The target is 4-hydroxy-tetrahydrodipicolinate reductase from the Bacteroidota/Chlorobiota group.

Target sequence: MNSSLPKIAIVGYGSMGREIEKAAIRRGFKVTDIFEIDNPIDERQKYNFDVAIDFTFPDSVIENIRKLSILRKNIVIGTTGWDAHTEEIKKYVKAHDIGLVYGSNFSVGMQMFFRIVEQTSKLLDKIENYDVSVHEIHHTRKKDSPSGTAKSLAEIILKNVNRKKKILEETVHGSIAPDMLHVTSSRVGEVTGTHTIMLDSDADSIELIHRAKNRSGFAHGALLATEWIQGKKGFHDFKDVMSDLWNKV

Starting minibinder sequence: MGSEEELKELLEEVRELFKDYMGKEELEEFQEKLIEIYEEAKRKGDIEEGKRLMLRLVWDMIDEYRDLDDEDMNKAASELMKLVRDFFN

Structure prediction before any mutation:
């Protein structure tokens, strides 16, 4: 791999943009531009960055991608909610011959956790004396329950553990059927997010736990994608970036 | 620039987004700041500065409370930002 780091632009200077800047500087990246409400992208200018990292909103990200594509810059998108515009974005990427990585979860740690749970689930399918459950804890302000991540973990388990057929998300006031995967949620204080997979048998229990400390994991994942997209073209999911990296020997 | 009636609609969308995150007094103070920006922009005829200030204020407040893993919050926030932009067009 080339030891030269790409120069980056940050698009959206909220808490995530600041986290990306901090992580980039710590890792030796050069941040040449910060785009925000008071300093919008101008597709008529010449800029000295190689890759732009966007953590904004669905209503702004499409226009940002259009402008960055015209500028022929590679793009890392952490913004979600643009699924309806996927074909439009693919057209910009192709028309301007750029590379783009998108992801709904740029946490490297969580991506590793998904892979661990997937492999564990495949083993669990063969070892039928274990039961499995999912529990997540988040701060009291979180509106969705279970979390999107917990639902993703549950789907991995359902896909790979044949004896589990259905997700049960409610508090149960009786016994549950063996083919139900219980997914439970707690809301307390300022917890940023904890996801636990509990495996239990008559002989022992195993817990797999991911604890988010802060949003810096997303910043590290975005920077990893930034390095990865160098010299590449096309429209890429961050999960494919992680798969590519895991398969390198 | 939008009318006073459209401003009331914008303020109601702000209330709906933040009512579960802010206390009543804090939310009223936030709405008062938005009204002040509107009135100053109207008085001076400086629509672009009004747009910039209101977008900045709403963005900063959304950013304080948004959870990247909360699809409903992120969609509502995006719709609010669009509403603010459209209000000044």
């Amino acid at each position: 791999m080339n030891s030269s780091l790409p120069k980056i632009a940050i698009v959206g200077y909220g808490s995530m943009g600041r986290e990306i800047e901090k992580a980039a500087i710590r890792r030796g990246f050069k941040v040449t531009d910060i785009f925000e409400i008071d300093n919008p992208i101008d597709e008529r200018q010449k800029y000295n960055f190689d890759v732009a990292i966007d953590f904004t909103f669905p209503d702004s990200v499409i226009e940002n991608i259009r402008k960055l594509s015209i500028l022929r810059k590679n793009i890392v998108i952490g913004t979600t909610g643009w699924d309806a515009h996927t074909e439009e974005i693919k057209k910009y990427v192709k028309a301007h011959d750029i590379g783009l990585v998108y992801g709904s979860n740029f946490s490297v740690g969580m991506q590793m956790f998904f892979r661990i749970v997937e492999q564990t689930s495949k083993l669990l399918d063969k070892i039928e004396n274990y039961d499995v459950s999912v529990h997540e804890i988040h701060h009291t302000r979180k509106k969705d329950s279970p979390s999107g991540t917990a639902k993703s973990l549950a789907e991995i388990i359902l896909k790979n553990v044949n004896r589990k057929k259905k997700i049960l998300e409610e508090t149960v006031h009786g016994s549950i059927a063996p083919d139900m995967l219980h997914v439970t949620s707690s809301r307390v204080g300022e917890v940023t997010g904890t996801h636990t997979i509990m495996l239990d048998s008559d002989a022992d229990s195993i817990e797999l736990i991911h604890r988010a400390k802060n949003r810096s994991g997303f910043a590290h994942g975005a920077l990893l994608a930034t390095e990865w997209i160098q010299g590449k073209k096309g429209f890429h999911d961050f999960k494919d970036v992680m798969s590519d990296l895991w398969n390198k020997v | 620039m939008g009318s006073e009636e459209e401003l009331k609609e914008l303020l109601e969308e702000v209330r709906e987004l933040f009512k579960d995150y802010m206390g009543k007094e804090e939310l009223e103070e936030f709405q008062e700041k938005l009204i002040e920006i509107y009135e100053e922009a109207k008085r001076k005829g400086d629509i672009e500065e009004g747009k910039r200030l209101m977008l900045r204020l709403v963005w900063d407040m959304i950013d304080e409370y948004r959870d990247l893993d909360d699809e409903d919050m992120n969609k509502a926030a995006s719709e609010l930002m669009k509403l603010v932009r459209d209000f000044f067009n």

All structures and effects on binding below are computed predictions, plausible as estimates but never measured.

## Step 1: L68T, D70W and E71L

The starting design is the first template. Its loop residue Leu68 rests against the target's Met16, Phe55 and Phe218, while Asp70 hydrogen-bonds to the backbone of target Lys143, near Asp144. Glu71, in binder helix 4, has no steady partner.

Together, the changes are predicted to weaken binding and are dropped. The variant cannot be placed reliably on the target. A small, polar threonine probably suits leucine's hydrophobic patch poorly, though the other changes may contribute.

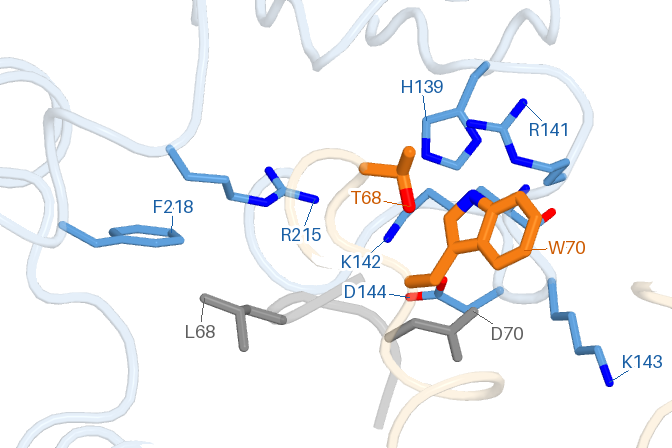
L68T and D70W overlaid on the template's pose, with old side chains gray, new ones orange and target residues, including Lys143, Asp144 and Phe218, blue. Each close-up shows one of several predicted models, with close polar atoms joined by dashes; the text goes by what most predictions agree on, which may be fewer bonds.

## Step 2: D69L

In the same binder loop, Asp69 forms a salt bridge with the target's Lys142 and a hydrogen bond with its Thr149.

Leucine is predicted to weaken binding, so Asp69 stays. No dependable binding arrangement emerges, probably because leucine, although similar in shape to aspartate, can make neither polar interaction.

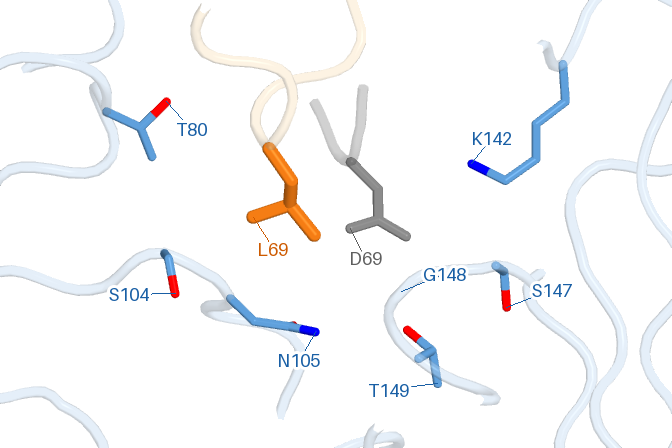
D69L beside target Lys142, Gly148 and Thr149.

## Step 3: R56E

Arg56, on binder helix 3, forms salt bridges with the target's Glu36 and Asp38.

Predicted binding weakens, and the template stands. The variant's position is uncertain, but a negative charge facing these carboxylates would likely turn attraction into repulsion.

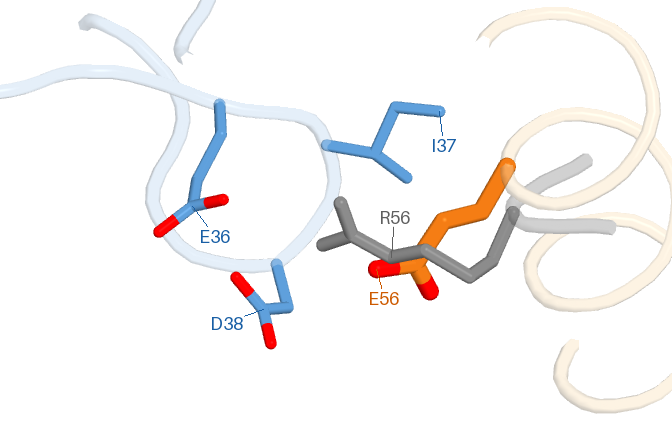
R56E with target Glu36, Ile37 and Asp38.

## Step 4: S78G

Ser78, on binder helix 4, touches target Pro58 and hydrogen-bonds to the backbone of Asp59.

The change is predicted to strengthen binding and enters the template. Gly78 only grazes target Phe57, Pro58 and Asp59, and contacts shift elsewhere: binder Trp59, for example, trades target Thr56 for Gly14. Removing the side chain may let the helix settle more comfortably against this target loop, outweighing the lost hydrogen bond.

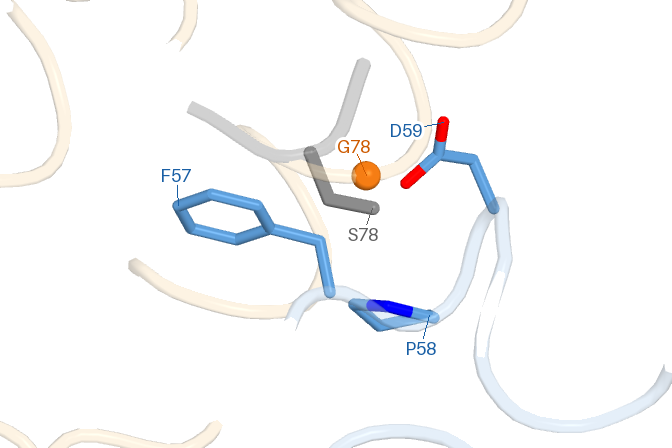
S78G opposite target Phe57, Pro58 and Asp59.

## Step 5: D20E, W59F and M81F

The binder's loop residue Asp20 pairs with target Lys143. Trp59, on helix 3, lies against target Gly12, Gly14, Ile37 and Phe57, and Met81, on helix 4, touches target Asp59.

This set is predicted to weaken binding and is discarded. Glu20 still contacts Lys143 but lacks the salt bridge, Phe59 gains target Tyr13 but loses Ile37, and Phe81 adds Phe57. The smaller ring at position 59 or the missing charge pair could be responsible.

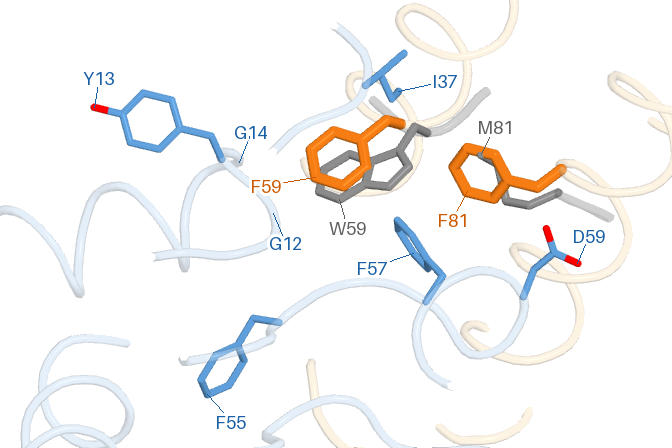
W59F and M81F among target Tyr13, Ile37, Phe57 and Asp59.

## Step 6: I62L

Ile62, on binder helix 3, leans against target Phe57.

Leucine is predicted to strengthen binding, giving a new template. It touches the same ring, while binder Arg52 regains close contact with target Asp38 and binder Asp63 loses polar links to target Ser15 and Arg215. These contacts do not explain the gain, though leucine's greater preference for helices may help.

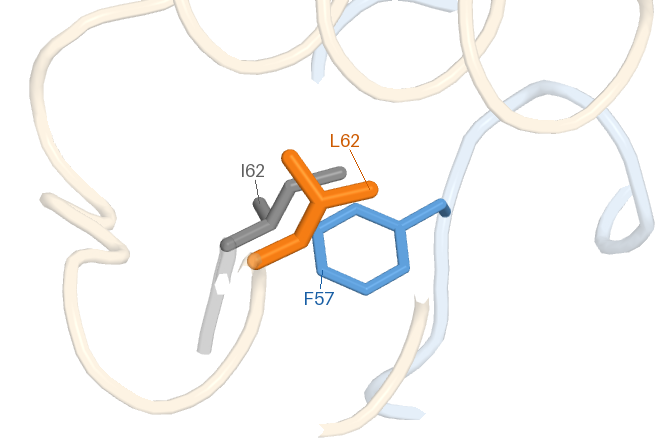
I62L next to target Phe57.

## Step 7: R56E, K75A and R85N

Binder Arg56 bridges target Glu36 and Asp38. On helix 4, Lys75 touches target Gly81, and Arg85 pairs with target Asp59.

The combination is predicted to weaken binding greatly and is not kept. Glu56 touches target Ile37 but faces the like charge of Asp38, Ala75 has no steady partner, and Asn85 hardly reaches Asp59. The lost salt bridges are the likely cause, in line with step 3.

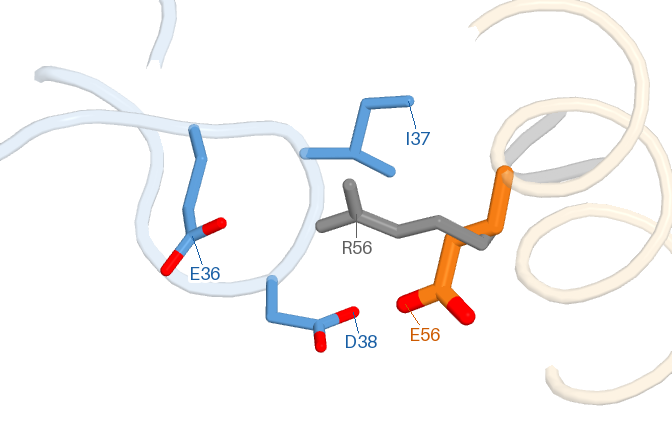
R56E facing target Glu36, Ile37 and Asp38.

## Step 8: R56I, G78K and M81Q

In the template, Arg56 holds the same acidic pair, Gly78 skims the target loop around Pro58, and Met81 touches target Asp59.

Predicted binding weakens sharply, so all three residues stay. The variant finds no convincing placement. Isoleucine cannot replace the salt bridges, and lysine may crowd the space glycine leaves, but these effects cannot be separated.

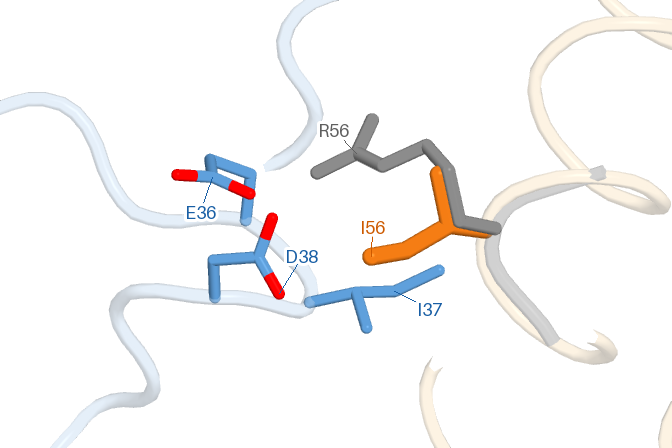
R56I overlaid on the template's pose, near target Glu36, Ile37 and Asp38.

## Step 9: E71Y and N74I

On binder helix 4, Glu71 sits near the like-charged target Asp83, and Asn74 hydrogen-bonds to target Thr80.

The pair is predicted to strengthen binding and is carried forward. Tyr71 meets target Ser104, Ile74 rests on target Pro58, and binder Leu55 now reaches target Ile37. Relief of repulsion and added nonpolar contact may both contribute.

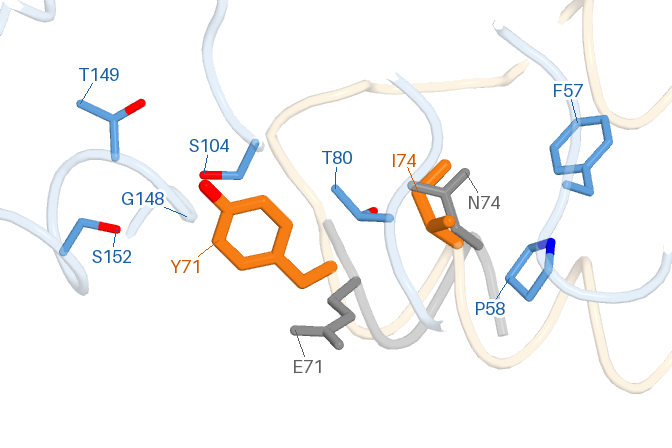
E71Y and N74I with target Pro58, Thr80 and Ser104.

## Step 10: I35V

Ile35, on binder helix 2, makes no lasting contact with the target.

Predicted binding is essentially unchanged, and the template keeps isoleucine. Val35 also lacks a target partner, although binder Asp20 picks up contact with target Lys143. Trimming a methyl group away from the interface apparently matters little.

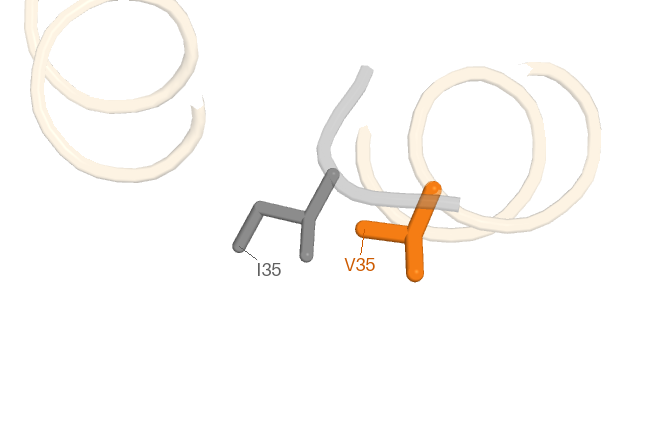
I35V, with no target residue near enough to be drawn.

## Step 11: I35V, D67E and M73F

The binder's loop residue Asp67 pairs with target Lys142 but lies near the negative Asp144. Neither binder Ile35 nor Met73, on helix 4, steadily touches the target.

These changes are predicted to strengthen binding, and all join the template. Glu67 keeps the salt bridge, lies against Lys142, hydrogen-bonds to target His139 and escapes Asp144. Binder Tyr71 also gains target Thr80, while Val35 and Phe73 stay off the interface. Glutamate's longer reach is a plausible explanation, but Phe73 could help from within the binder.

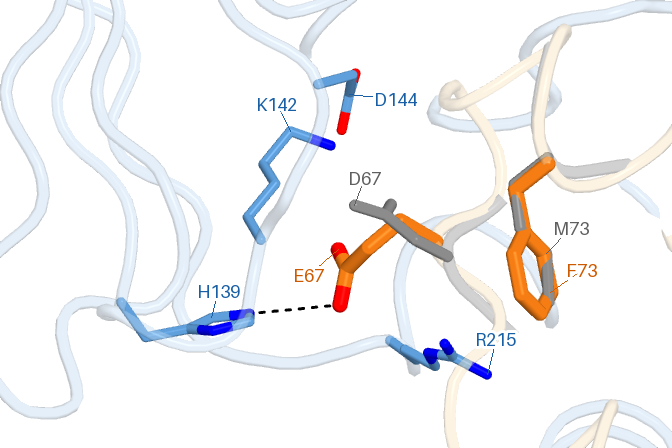
D67E and M73F, shown with target His139, Lys142 and Asp144.

## Step 12: E67Q and G78F

Binder Glu67 engages target His139 and Lys142, while Gly78 brushes the target loop around Pro58.

A large weakening of binding is predicted, leaving the template as it is. The complex cannot be modelled with confidence. Glutamine lacks the charge for a salt bridge and phenylalanine may collide with the loop, so either could be the cause.

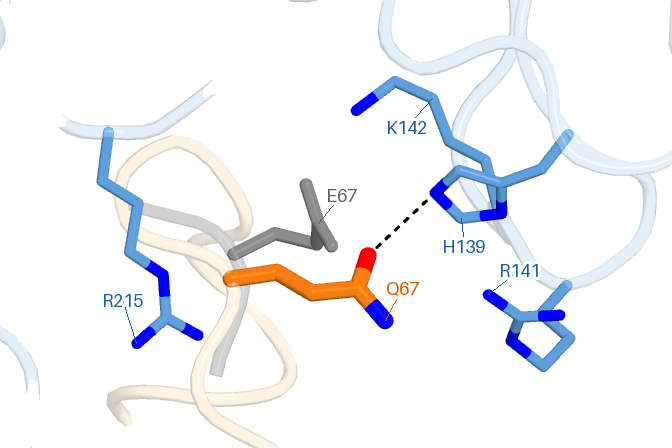
E67Q near target His139, Arg141, Lys142 and Arg215.

## Step 13: E67I

Here binder Glu67, the partner of target His139 and Lys142, changes alone.

Isoleucine is predicted to weaken binding greatly, so glutamate remains. Ile67 touches His139 but loses the hydrogen bond and salt bridge, and binder Asp69 loses its hydrogen bonds to target Gly148. This basic patch appears to need a carboxylate, which may also steady the binder's loop.

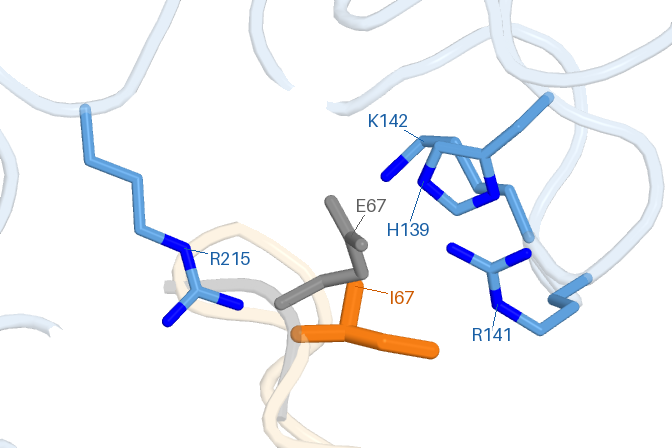
E67I beside target His139 and Lys142.

## Step 14: R66H and R85W

The binder's loop residue Arg66 lies on target Phe57, hydrogen-bonds to the backbone of Thr56 and uses its own backbone to bond with target Arg215. Binder Arg85 pairs with target Asp59.

Predicted binding is much weaker, and neither change is adopted. His66 retains only Phe57, Trp85 has no steady partner, and binder Trp59 and Tyr71 lose some contacts. The rings probably cannot match arginine's reach and charge.

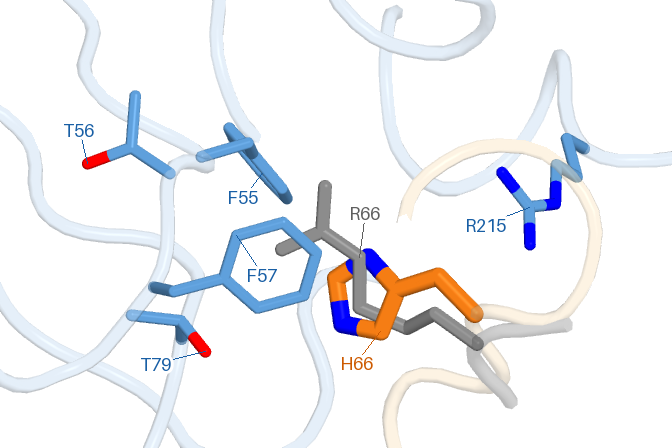
R66H with target Thr56, Phe57 and Arg215.

## Step 15: Y21L, R52Y and D69K

Tyr21, in a binder loop, touches target Lys143, and Arg52, on helix 3, pairs with target Asp38. Binder Asp69 bonds to target Lys142, Gly148 and Thr149.

The changes are predicted to weaken binding severely and are set aside. No trustworthy placement results. Lys69 may repel Lys142, consistent with the preference for aspartate in step 2, but losing Arg52's salt bridge could matter too.

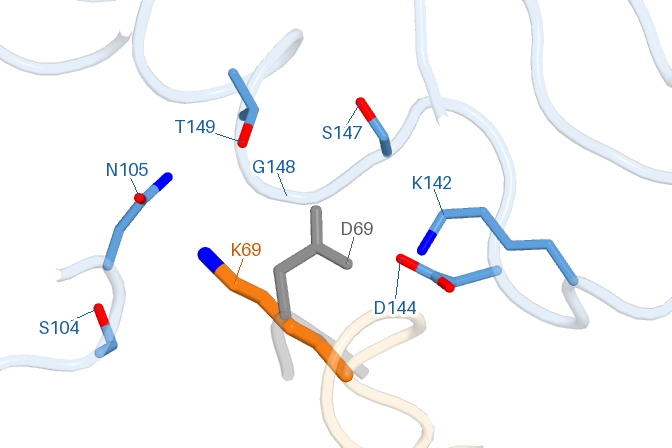
D69K among target Lys142, Asp144, Gly148 and Thr149.

## What the predictions favor

The best design is the template from step 11, carrying I35V, I62L, D67E, E71Y, M73F, N74I and S78G. It is predicted to bind far more strongly than the starting design, with a confidently modelled interface.

Final sequence: MGSEEELKELLEEVRELFKDYMGKEELEEFQEKLVEIYEEAKRKGDIEEGKRLMLRLVWDMLDEYRELDDYDFIKAAGELMKLVRDFFN

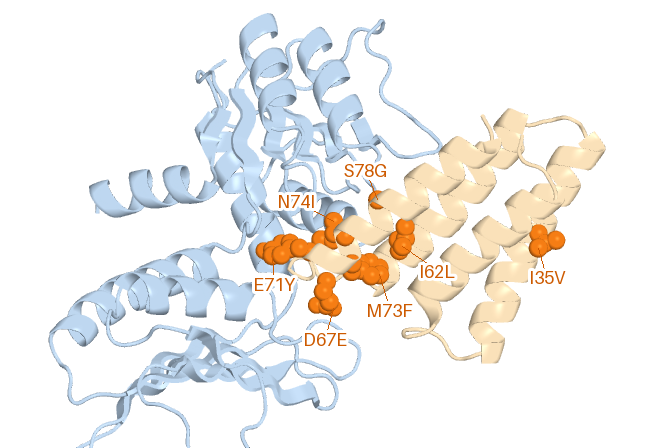
The whole final complex, with the target pale blue, the binder pale orange and side chains that differ from the start as orange spheres.

The predictions favor a hydrophobic center around the target's Phe57, supplied by binder Trp59, Leu62 and Ala77. Binder Leu68 covers target Met16, Phe55 and Phe218, while Tyr71 and Ile74, favored as a pair, extend the contact to target Thr80, Ser104 and Pro58. Glycine does best among the residues tried at binder position 78.

Around this center, matching charges are favored: binder Glu67 and Asp69 for target Lys142 and its neighbors, and binder Arg56 for target Glu36 and Asp38. Arginines at binder positions 52, 66 and 85 also look useful, though they are tested only in combinations. The predictions argue against hydrophobic residues at 67 or 69, a negative charge at 56 and, less directly, bulk at 78 or smaller side chains at 59 and 68.